# Mutating a nanobody against a DUF2914 protein

The target was a DUF2914 domain-containing protein from Desulfobacterales, possibly a single domain of it.

Target sequence: MIVICALLCTGLLFIDPYKGNAQPPDVVLSHAVICESIQSYQPVNPAVVFSMARGEVFCFSHFDPVRIKTPIFHKWYKQDKLIFTMRLVLTPPNWSSFSRIQLRDADKGPWRVEIQDVDGNRLKTLRFSITD

Starting nanobody: QVQLVESGGGSVQAGGSLRLSCAASGYTSSFDVMAWFRQAPGKGDERVAVINFEVDYTNYADSVKGRFTISQDNAKNTVYLQMNSLKPEDTALYYCASRELSGPQQRRWNWGQGTQVTVSS

The predicted pose of the binder on its target:
């Protein structure tokens, strides 16, 4: 009985050392910023403090390489509360995409965007604030 | 503290079906990602299916698309892998994994012990 348990544990422990991501990642985040606008799929005026008078703020991300067609997610938090999640489909061989939020009077204060993949890996956290 | 228990493995002939279950317990909050992995003799681990409840995403490895389906019960404490049109190449140790995306020790995979699936010609 003890030998059988040891053999079963040994066989099951075999799977622990090599986590399910020994392969190269399907997508690699190369660049990400919060910015004032997007022109020709490029971020314009990246910053960490934005005026409410702008009316909107963008999150830009570029992935290189992209090995398969797959989504990633921009998760927008206001004061540590998730406001919305933008699903952005990436296409090989590389891909730029963005999301945005329209600013309202209640939107002043600290924000962040978390960029996550389909496995729940947090690829980047971009913190910023909205002021008058 | 999270315990994952797989069941439903066994032997079938090619073309047959099996349904695997993964029961999770010992979690302090809801788990956010569940996946099924397999390891065939002489091969590395392969993620065959993933369900991410936080972002409502489900996907499959190309080798099993159209044949395997991941699903959950209403309480979200048990995840299933329905395996149809099984092939000898599907012979492997199948194990589930889970992940919580929040908290101080977030994003580490918790692994089950596995259940053997054998598909004969």
């Amino acid at each position: 009985m003890i030998v059988i348990c040891a053999l079963l544990c040994t066989g099951l422990l075999f799977i622990d050392p090599y986590k399910g991501n020994a392969q190269p990642p399907d997508v690699v985040l190369s660049h990400a910023v919060i910015c004032e606008s997007i022109q020709s799929y490029q971020p314009v005026n990246p910053a960490v403090v934005f005026s409410m008078a702008r009316g909107e703020v963008f999150c830009f991300s570029h992935f290189d390489p992209v090995r398969i067609k797959t989504p990633i997610f921009h998760k927008w938090y206001k004061q540590d509360k998730l406001i919305f999640t933008m699903r952005l489909v990436l296409t090989p061989p590389n891909w730029s995409s963005f999301s945005r939020i329209q600013l309202r009077d209640a939107d002043k204060g600290p924000w962040r965007v978390e960029i996550q993949d389909v496995d729940g890996n947090r690829l980047k956290t971009l913190r910023f604030s909205i002021t008058d | 503290q999270v315990q994952l228990v797989e069941s439903g493995g066994g032997s079938v002939q090619a073309g047959g079906s099996l349904r695997l279950s993964c029961a999770a317990s010992g979690y302090t909050s809801s788990f956010d990602v569940m996946a099924w992995f397999r390891q065939a003799p002489g091969k590395g681990d392969e993620r065959v299916a993933v369900i991410n409840f936080e972002v409502d995403y489900t996907n499959y490895a190309d080798s099993v698309k159209g044949r395997f389906t991941i699903s959950q019960d209403n309480a979200k404490n048990t995840v299933y892998l329905q395996m149809n049109s099984l092939k000898p190449e599907d012979t492997a140790l199948y194990y589930c994994a889970s992940r919580e995306l929040s908290g101080p020790q977030q994003r580490r995979w918790n692994w089950g012990q596995g259940t053997q699936v054998t598909v004969s010609s």

The site centred on the target loop from Asp117 to Arg122 and the neighbouring strand bearing Pro71, Phe73 and Lys75. Numbering is sequential along each chain and follows no antibody scheme. All structures and binding outcomes were computer predictions, not measurements. Each mutant was compared with the baseline, the best design up to that point.

## N52W + R99K

Asn52 in CDR2 hydrogen-bonded to the backbone of target Val118, while Arg99 in CDR3 bonded to target Asn121 and the Asp119 backbone. The mutant came out far behind in the prediction, with no reliable binding geometry. Tryptophan may have been too bulky for asparagine's place against the loop, although neither mutation was isolated.

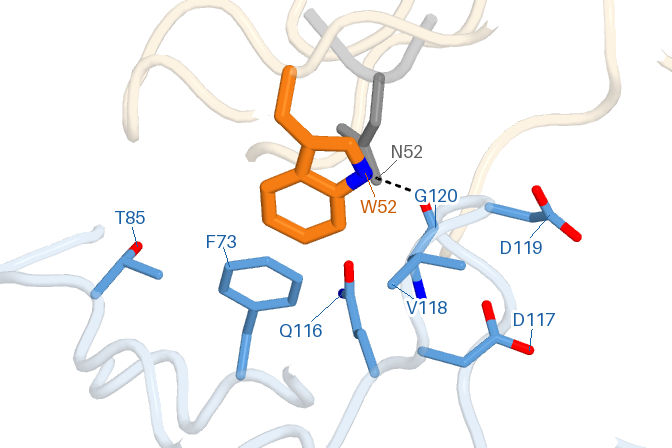
N52W is shown near target Val118 and Asp119, with the old side chain gray, the new one orange and target residues blue. These views use one predicted model apiece and draw its polar contacts as dashes; the description keeps to bonds found in a majority of the models.

## Y57L + R107G

Tyr57 in CDR2 rested against target Pro71 and Val118. Arg107 in CDR3 hydrogen-bonded to the target's Gly120 backbone and lay against its similarly charged Arg122. This pair underperformed in silico and could not be placed with confidence. Any relief of charge repulsion may have been outweighed by lost packing or a more flexible CDR3.

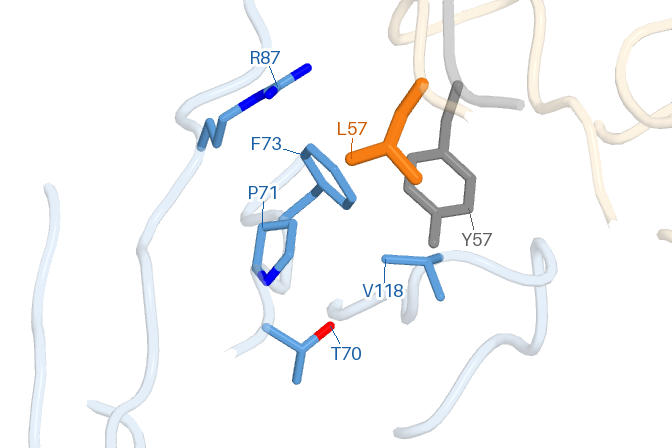
Y57L is shown with target Pro71, Phe73 and Val118.

## N52V + Y57Q + Q106H

Asn52 and Tyr57 both met target Val118, whereas Gln106 in CDR3 only grazed target Arg122. The prediction put this mutant far behind, without a dependable complex. Valine cannot make asparagine's side-chain hydrogen bond, and glutamine is a polar partner for a hydrophobic patch, so either could have contributed.

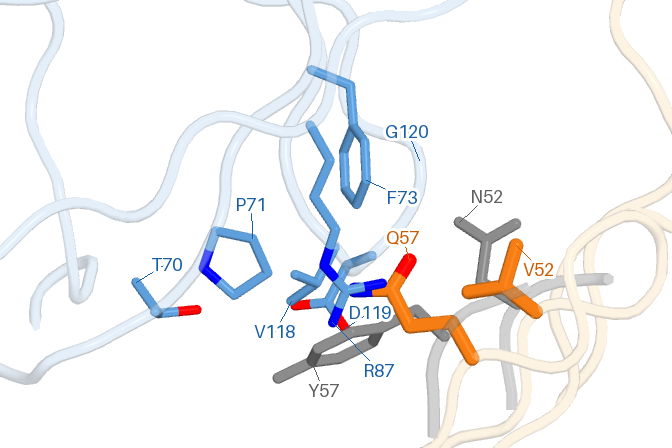
Y57Q and N52V are overlaid on the baseline pose near target Pro71 and Val118.

## V33K + D56W + R99N

Val33 in CDR1 touched target Asp119, Asp56 in CDR2 brushed target Arg87, and Arg99 bonded to the target loop. The combination underperformed heavily in silico, and its placement was uncertain. Asparagine was perhaps too short to replace arginine, and the other two mutations may have crowded the interface.

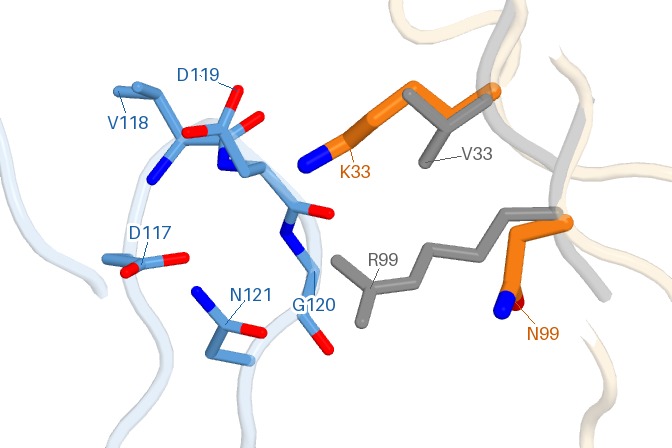
R99N and V33K are overlaid on the baseline pose near target Asp119 and Asn121.

## E54M + Y57L + L101I

Glu54 in CDR2 formed a salt bridge with target Lys75, Tyr57 covered target Pro71 and Val118, and Leu101 in CDR3 lay against target Gly120. This mutant fell far behind in the prediction, with no trustworthy pose. Uncharged methionine could not keep the salt bridge, a plausible cost among the three changes.

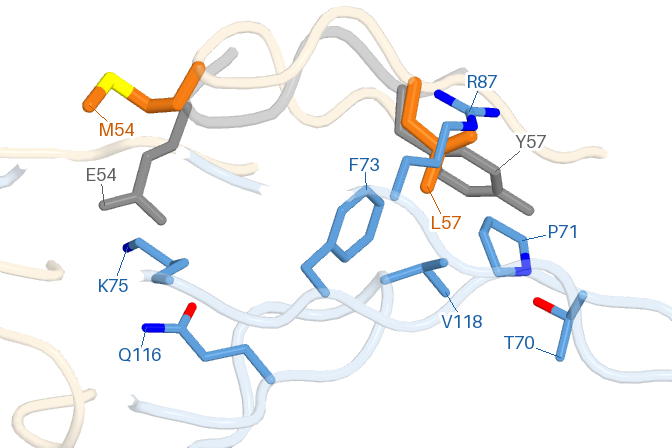
Y57L and E54M are overlaid on the baseline pose near target Pro71 and Lys75.

## V55I + Y57L

In CDR2, Val55 contacted target Phe73, beside the patch under Tyr57. In silico, the mutant underperformed by a wide margin, leaving no reliable contacts to inspect. Both replacements were hydrophobic, which suggested that shape mattered here as well as nonpolar character.

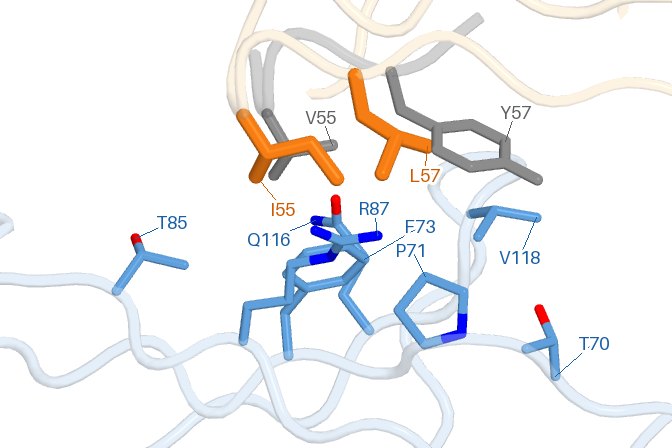
Y57L and V55I are shown with target Pro71, Phe73 and Val118.

## E54D

Glu54, paired with target Lys75, was shortened by one methylene group. The mutant came out ahead in the prediction and became the baseline.

Asp54 kept the salt bridge. Nearby, binder Asp56 gained a backbone hydrogen bond with target Arg87, and Tyr57 now also reached target Phe73. The shorter acid probably let CDR2 settle more snugly while preserving the charge pair.

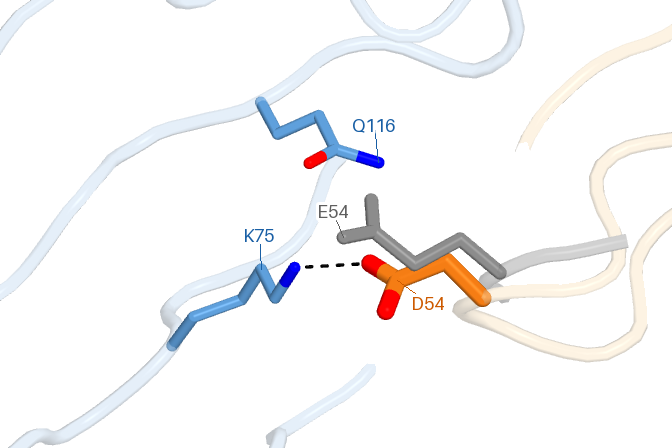
E54D is shown with target Lys75 and Gln116.

## Y57W

Tyr57, now touching target Pro71, Phe73 and Val118, was given a larger ring system. The mutant underperformed the baseline in silico.

Trp57 kept target Pro71 and Val118 but exchanged Phe73 for Arg87. Framework Asp45 picked up a contact with target Lys19, while the bond between binder Asp56 and target Arg87 disappeared. The bulkier indole seemed to undo the fit gained with Asp54.

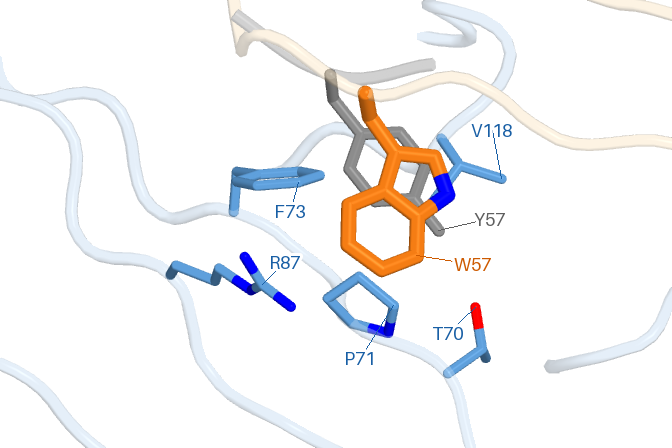
Y57W is shown with target Pro71, Phe73, Arg87 and Val118.

## Q106N

Gln106, which leaned on target Asn121 in this baseline, became a shorter amide. The prediction left the two designs about level, and glutamine was retained. Asn106 still touched Asn121 and added packing against target Arg122 and a hydrogen bond to its backbone. The contacts did not explain why these additions brought no advantage.

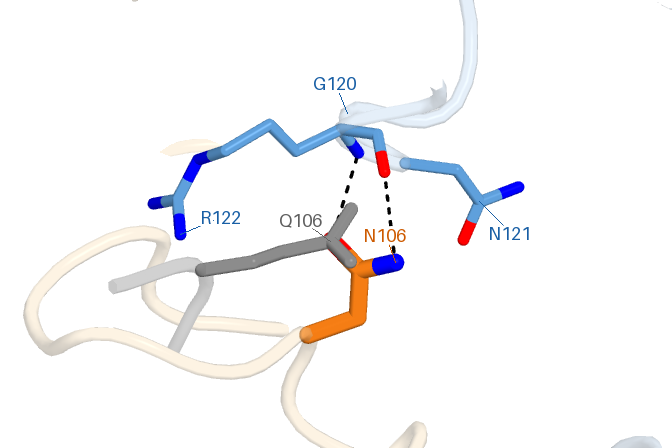
Q106N is shown with target Asn121 and Arg122.

## Y57V + R108P + W109Y

Tyr57 sat on the target's hydrophobic patch. In CDR3, Arg108 had no persistent partner, and Trp109 lay against target Asp119. This mutant outperformed the baseline in silico, and all three mutations were carried forward.

Val57 gave up target Pro71 but kept Phe73 and Val118. Tyr109 preserved the packing on Asp119 and added a hydrogen bond, as a hydroxyl readily does with a carboxylate. Elsewhere, binder Val50 met target Val118, framework Arg47 gained a salt bridge with target Asp26, and the backbones of binder Asp45 and target Asn21 hydrogen-bonded. Smaller side chains may have allowed a closer approach, and proline may have stiffened CDR3, but their contributions could not be separated.

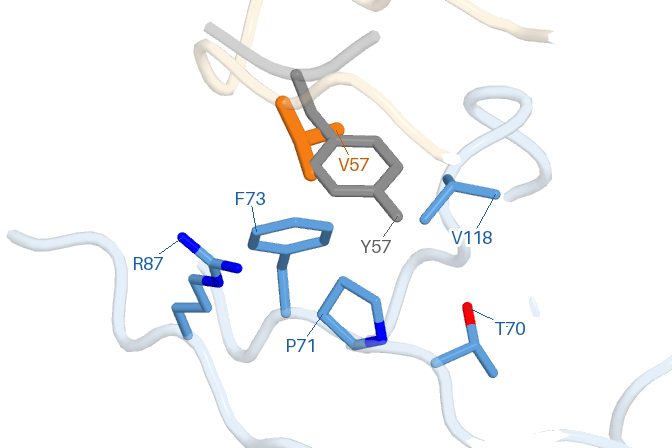
Y57V is shown with target Pro71, Phe73 and Val118.

## R99F + L101F + R107H

Arg99 bonded to target Asp119 and Asn121. Leu101 touched target Gly120 and made a backbone hydrogen bond with Arg122, while binder Arg107 no longer held a stable contact. The mutant came out far behind in the prediction and lacked a credible pose. Phenylalanine's inability to donate the hydrogen bonds at position 99 was one likely factor.

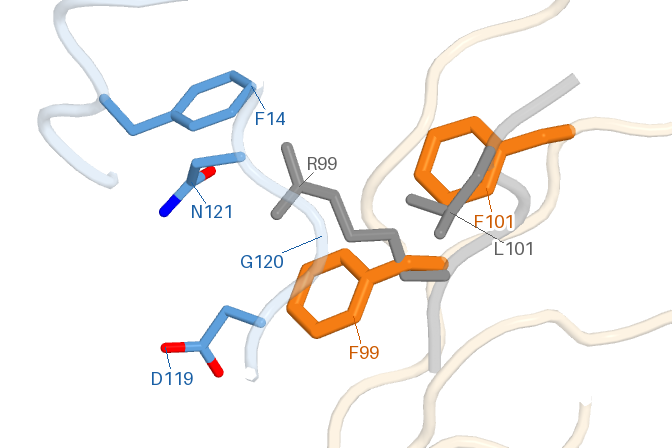
L101F and R99F are overlaid on the baseline pose near target Asp119, Gly120 and Asn121.

## F31I + R99K

Phe31 in CDR1 made no lasting target contact, whereas Arg99 held the target's Asp119 backbone and Asn121. The pair came out ahead in the prediction and became the baseline.

Lys99 kept both hydrogen bonds and Ile31 found no regular partner, so the contacts did not account for the gain. The acceptance of lysine did suggest that N52W had been the first mutant's main problem, although the background had since changed.

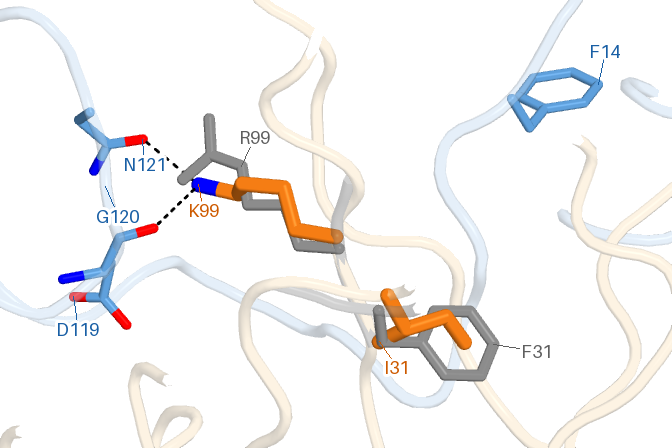
R99K and F31I are shown with target Phe14, Asp119 and Asn121.

## K99L + P104K + Y109F

Lys99 and Tyr109 both hydrogen-bonded to target Asp119, and Pro104 in CDR3 made a backbone hydrogen bond with target Arg122. The mutant underperformed severely in silico, with no well-defined complex. Removing two donors to the target loop was a probable cause, though a new positive charge near Arg122 might also have hurt.

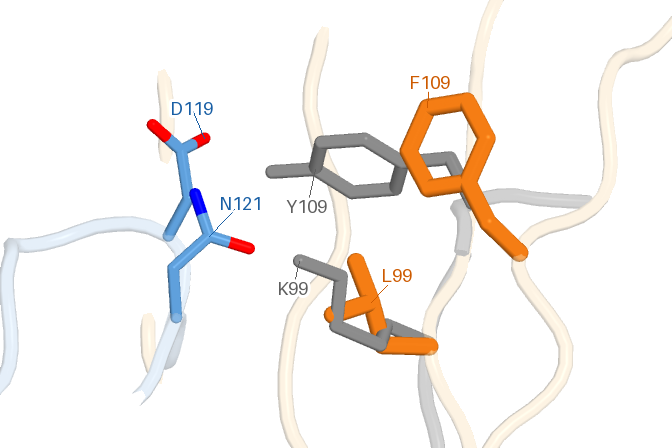
Y109F and K99L are overlaid on the baseline pose near target Asp119 and Asn121.

## N59D + P104I

Asn59 in CDR2 hydrogen-bonded to target Thr70 and touched Val118, while binder Pro104 engaged target Arg122. The prediction placed this mutant behind the baseline.

Both positions kept their hydrogen bonds, and binder Asp54 gained one with target Gln116. However, Asp59 left target Val118, Arg47 lost its bridge to target Asp26, and Leu101 lost its bond with target Arg122. The added charge or a looser CDR3 may have shifted the interface.

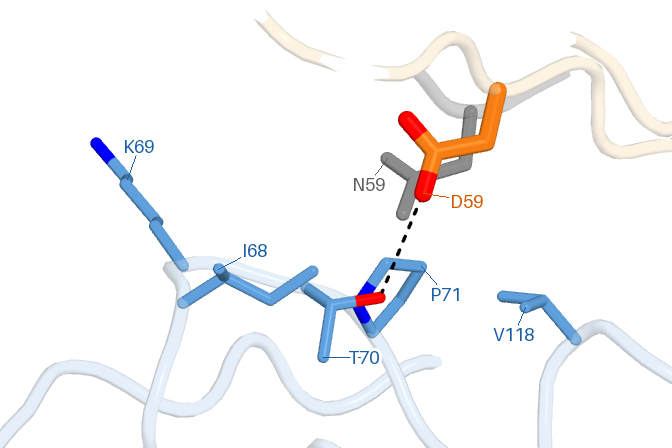
N59D is shown with target Thr70 and Val118.

## V55I + Y109L

Val55 rested on target Phe73, and Tyr109 both covered and bonded to target Asp119. This mutant finished far behind in the prediction and could not be positioned reliably. Leucine lacks tyrosine's hydroxyl, and isoleucine may have crowded Phe73. Both mutants containing V55I fared poorly, but it was never tested alone.

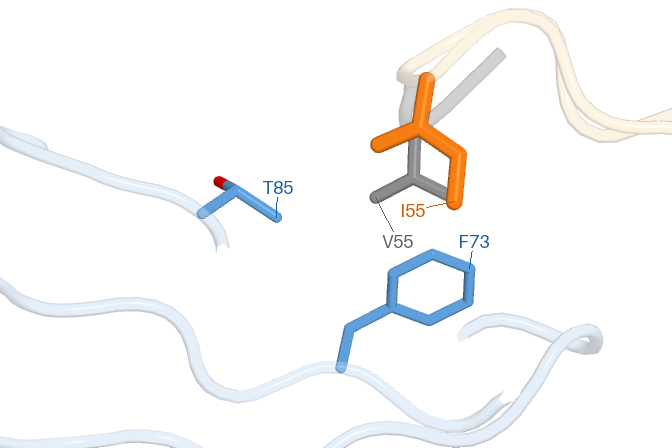
V55I is overlaid on the baseline pose near target Phe73 and Thr85.

## F31I + E54D + Y57V + R99K + R108P + W109Y

The best design carried these six mutations. It far outperformed the starting nanobody in silico, and its interface was predicted with moderate confidence.

Final nanobody: QVQLVESGGGSVQAGGSLRLSCAASGYTSSIDVMAWFRQAPGKGDERVAVINFDVDVTNYADSVKGRFTISQDNAKNTVYLQMNSLKPEDTALYYCASKELSGPQQRPYNWGQGTQVTVSS

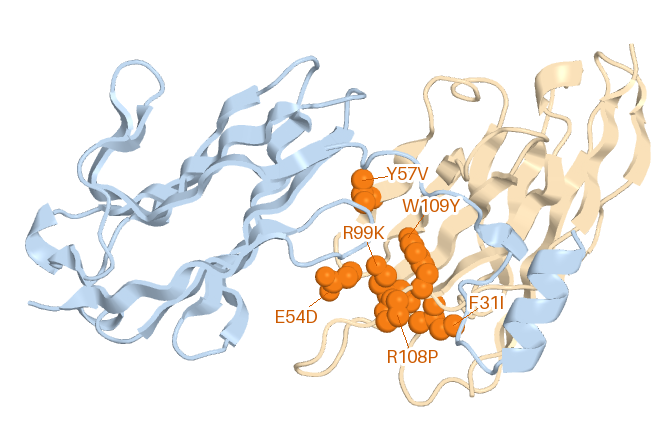
The final complex is shown with the target pale blue, the binder pale orange and the mutated side chains as orange spheres.

At the target loop, the predictions favored hydrogen-bond donors: binder Asn52 for the Val118 backbone, a long basic side chain at 99 for Asn121 and the Asp119 backbone, and tyrosine at 109 for Asp119. Framework Arg47 supplied salt bridges to target Asp26 and Asp119, while the CDR3 backbone engaged target Arg122.

In CDR2, they favored a short acid at 54 opposite target Lys75, the only gain traced to a single mutation. The preferred design also placed compact valines at 50, 55 and 57 over target Phe73 and Val118, and a neutral amide at 59 beside target Thr70.

The predictions disfavored tryptophan at binder position 57. Less certainly, because these mutations came in combinations, they argued against removing the donors at 52, 99 or 109, neutralizing 54, enlarging 55 or making 59 acidic.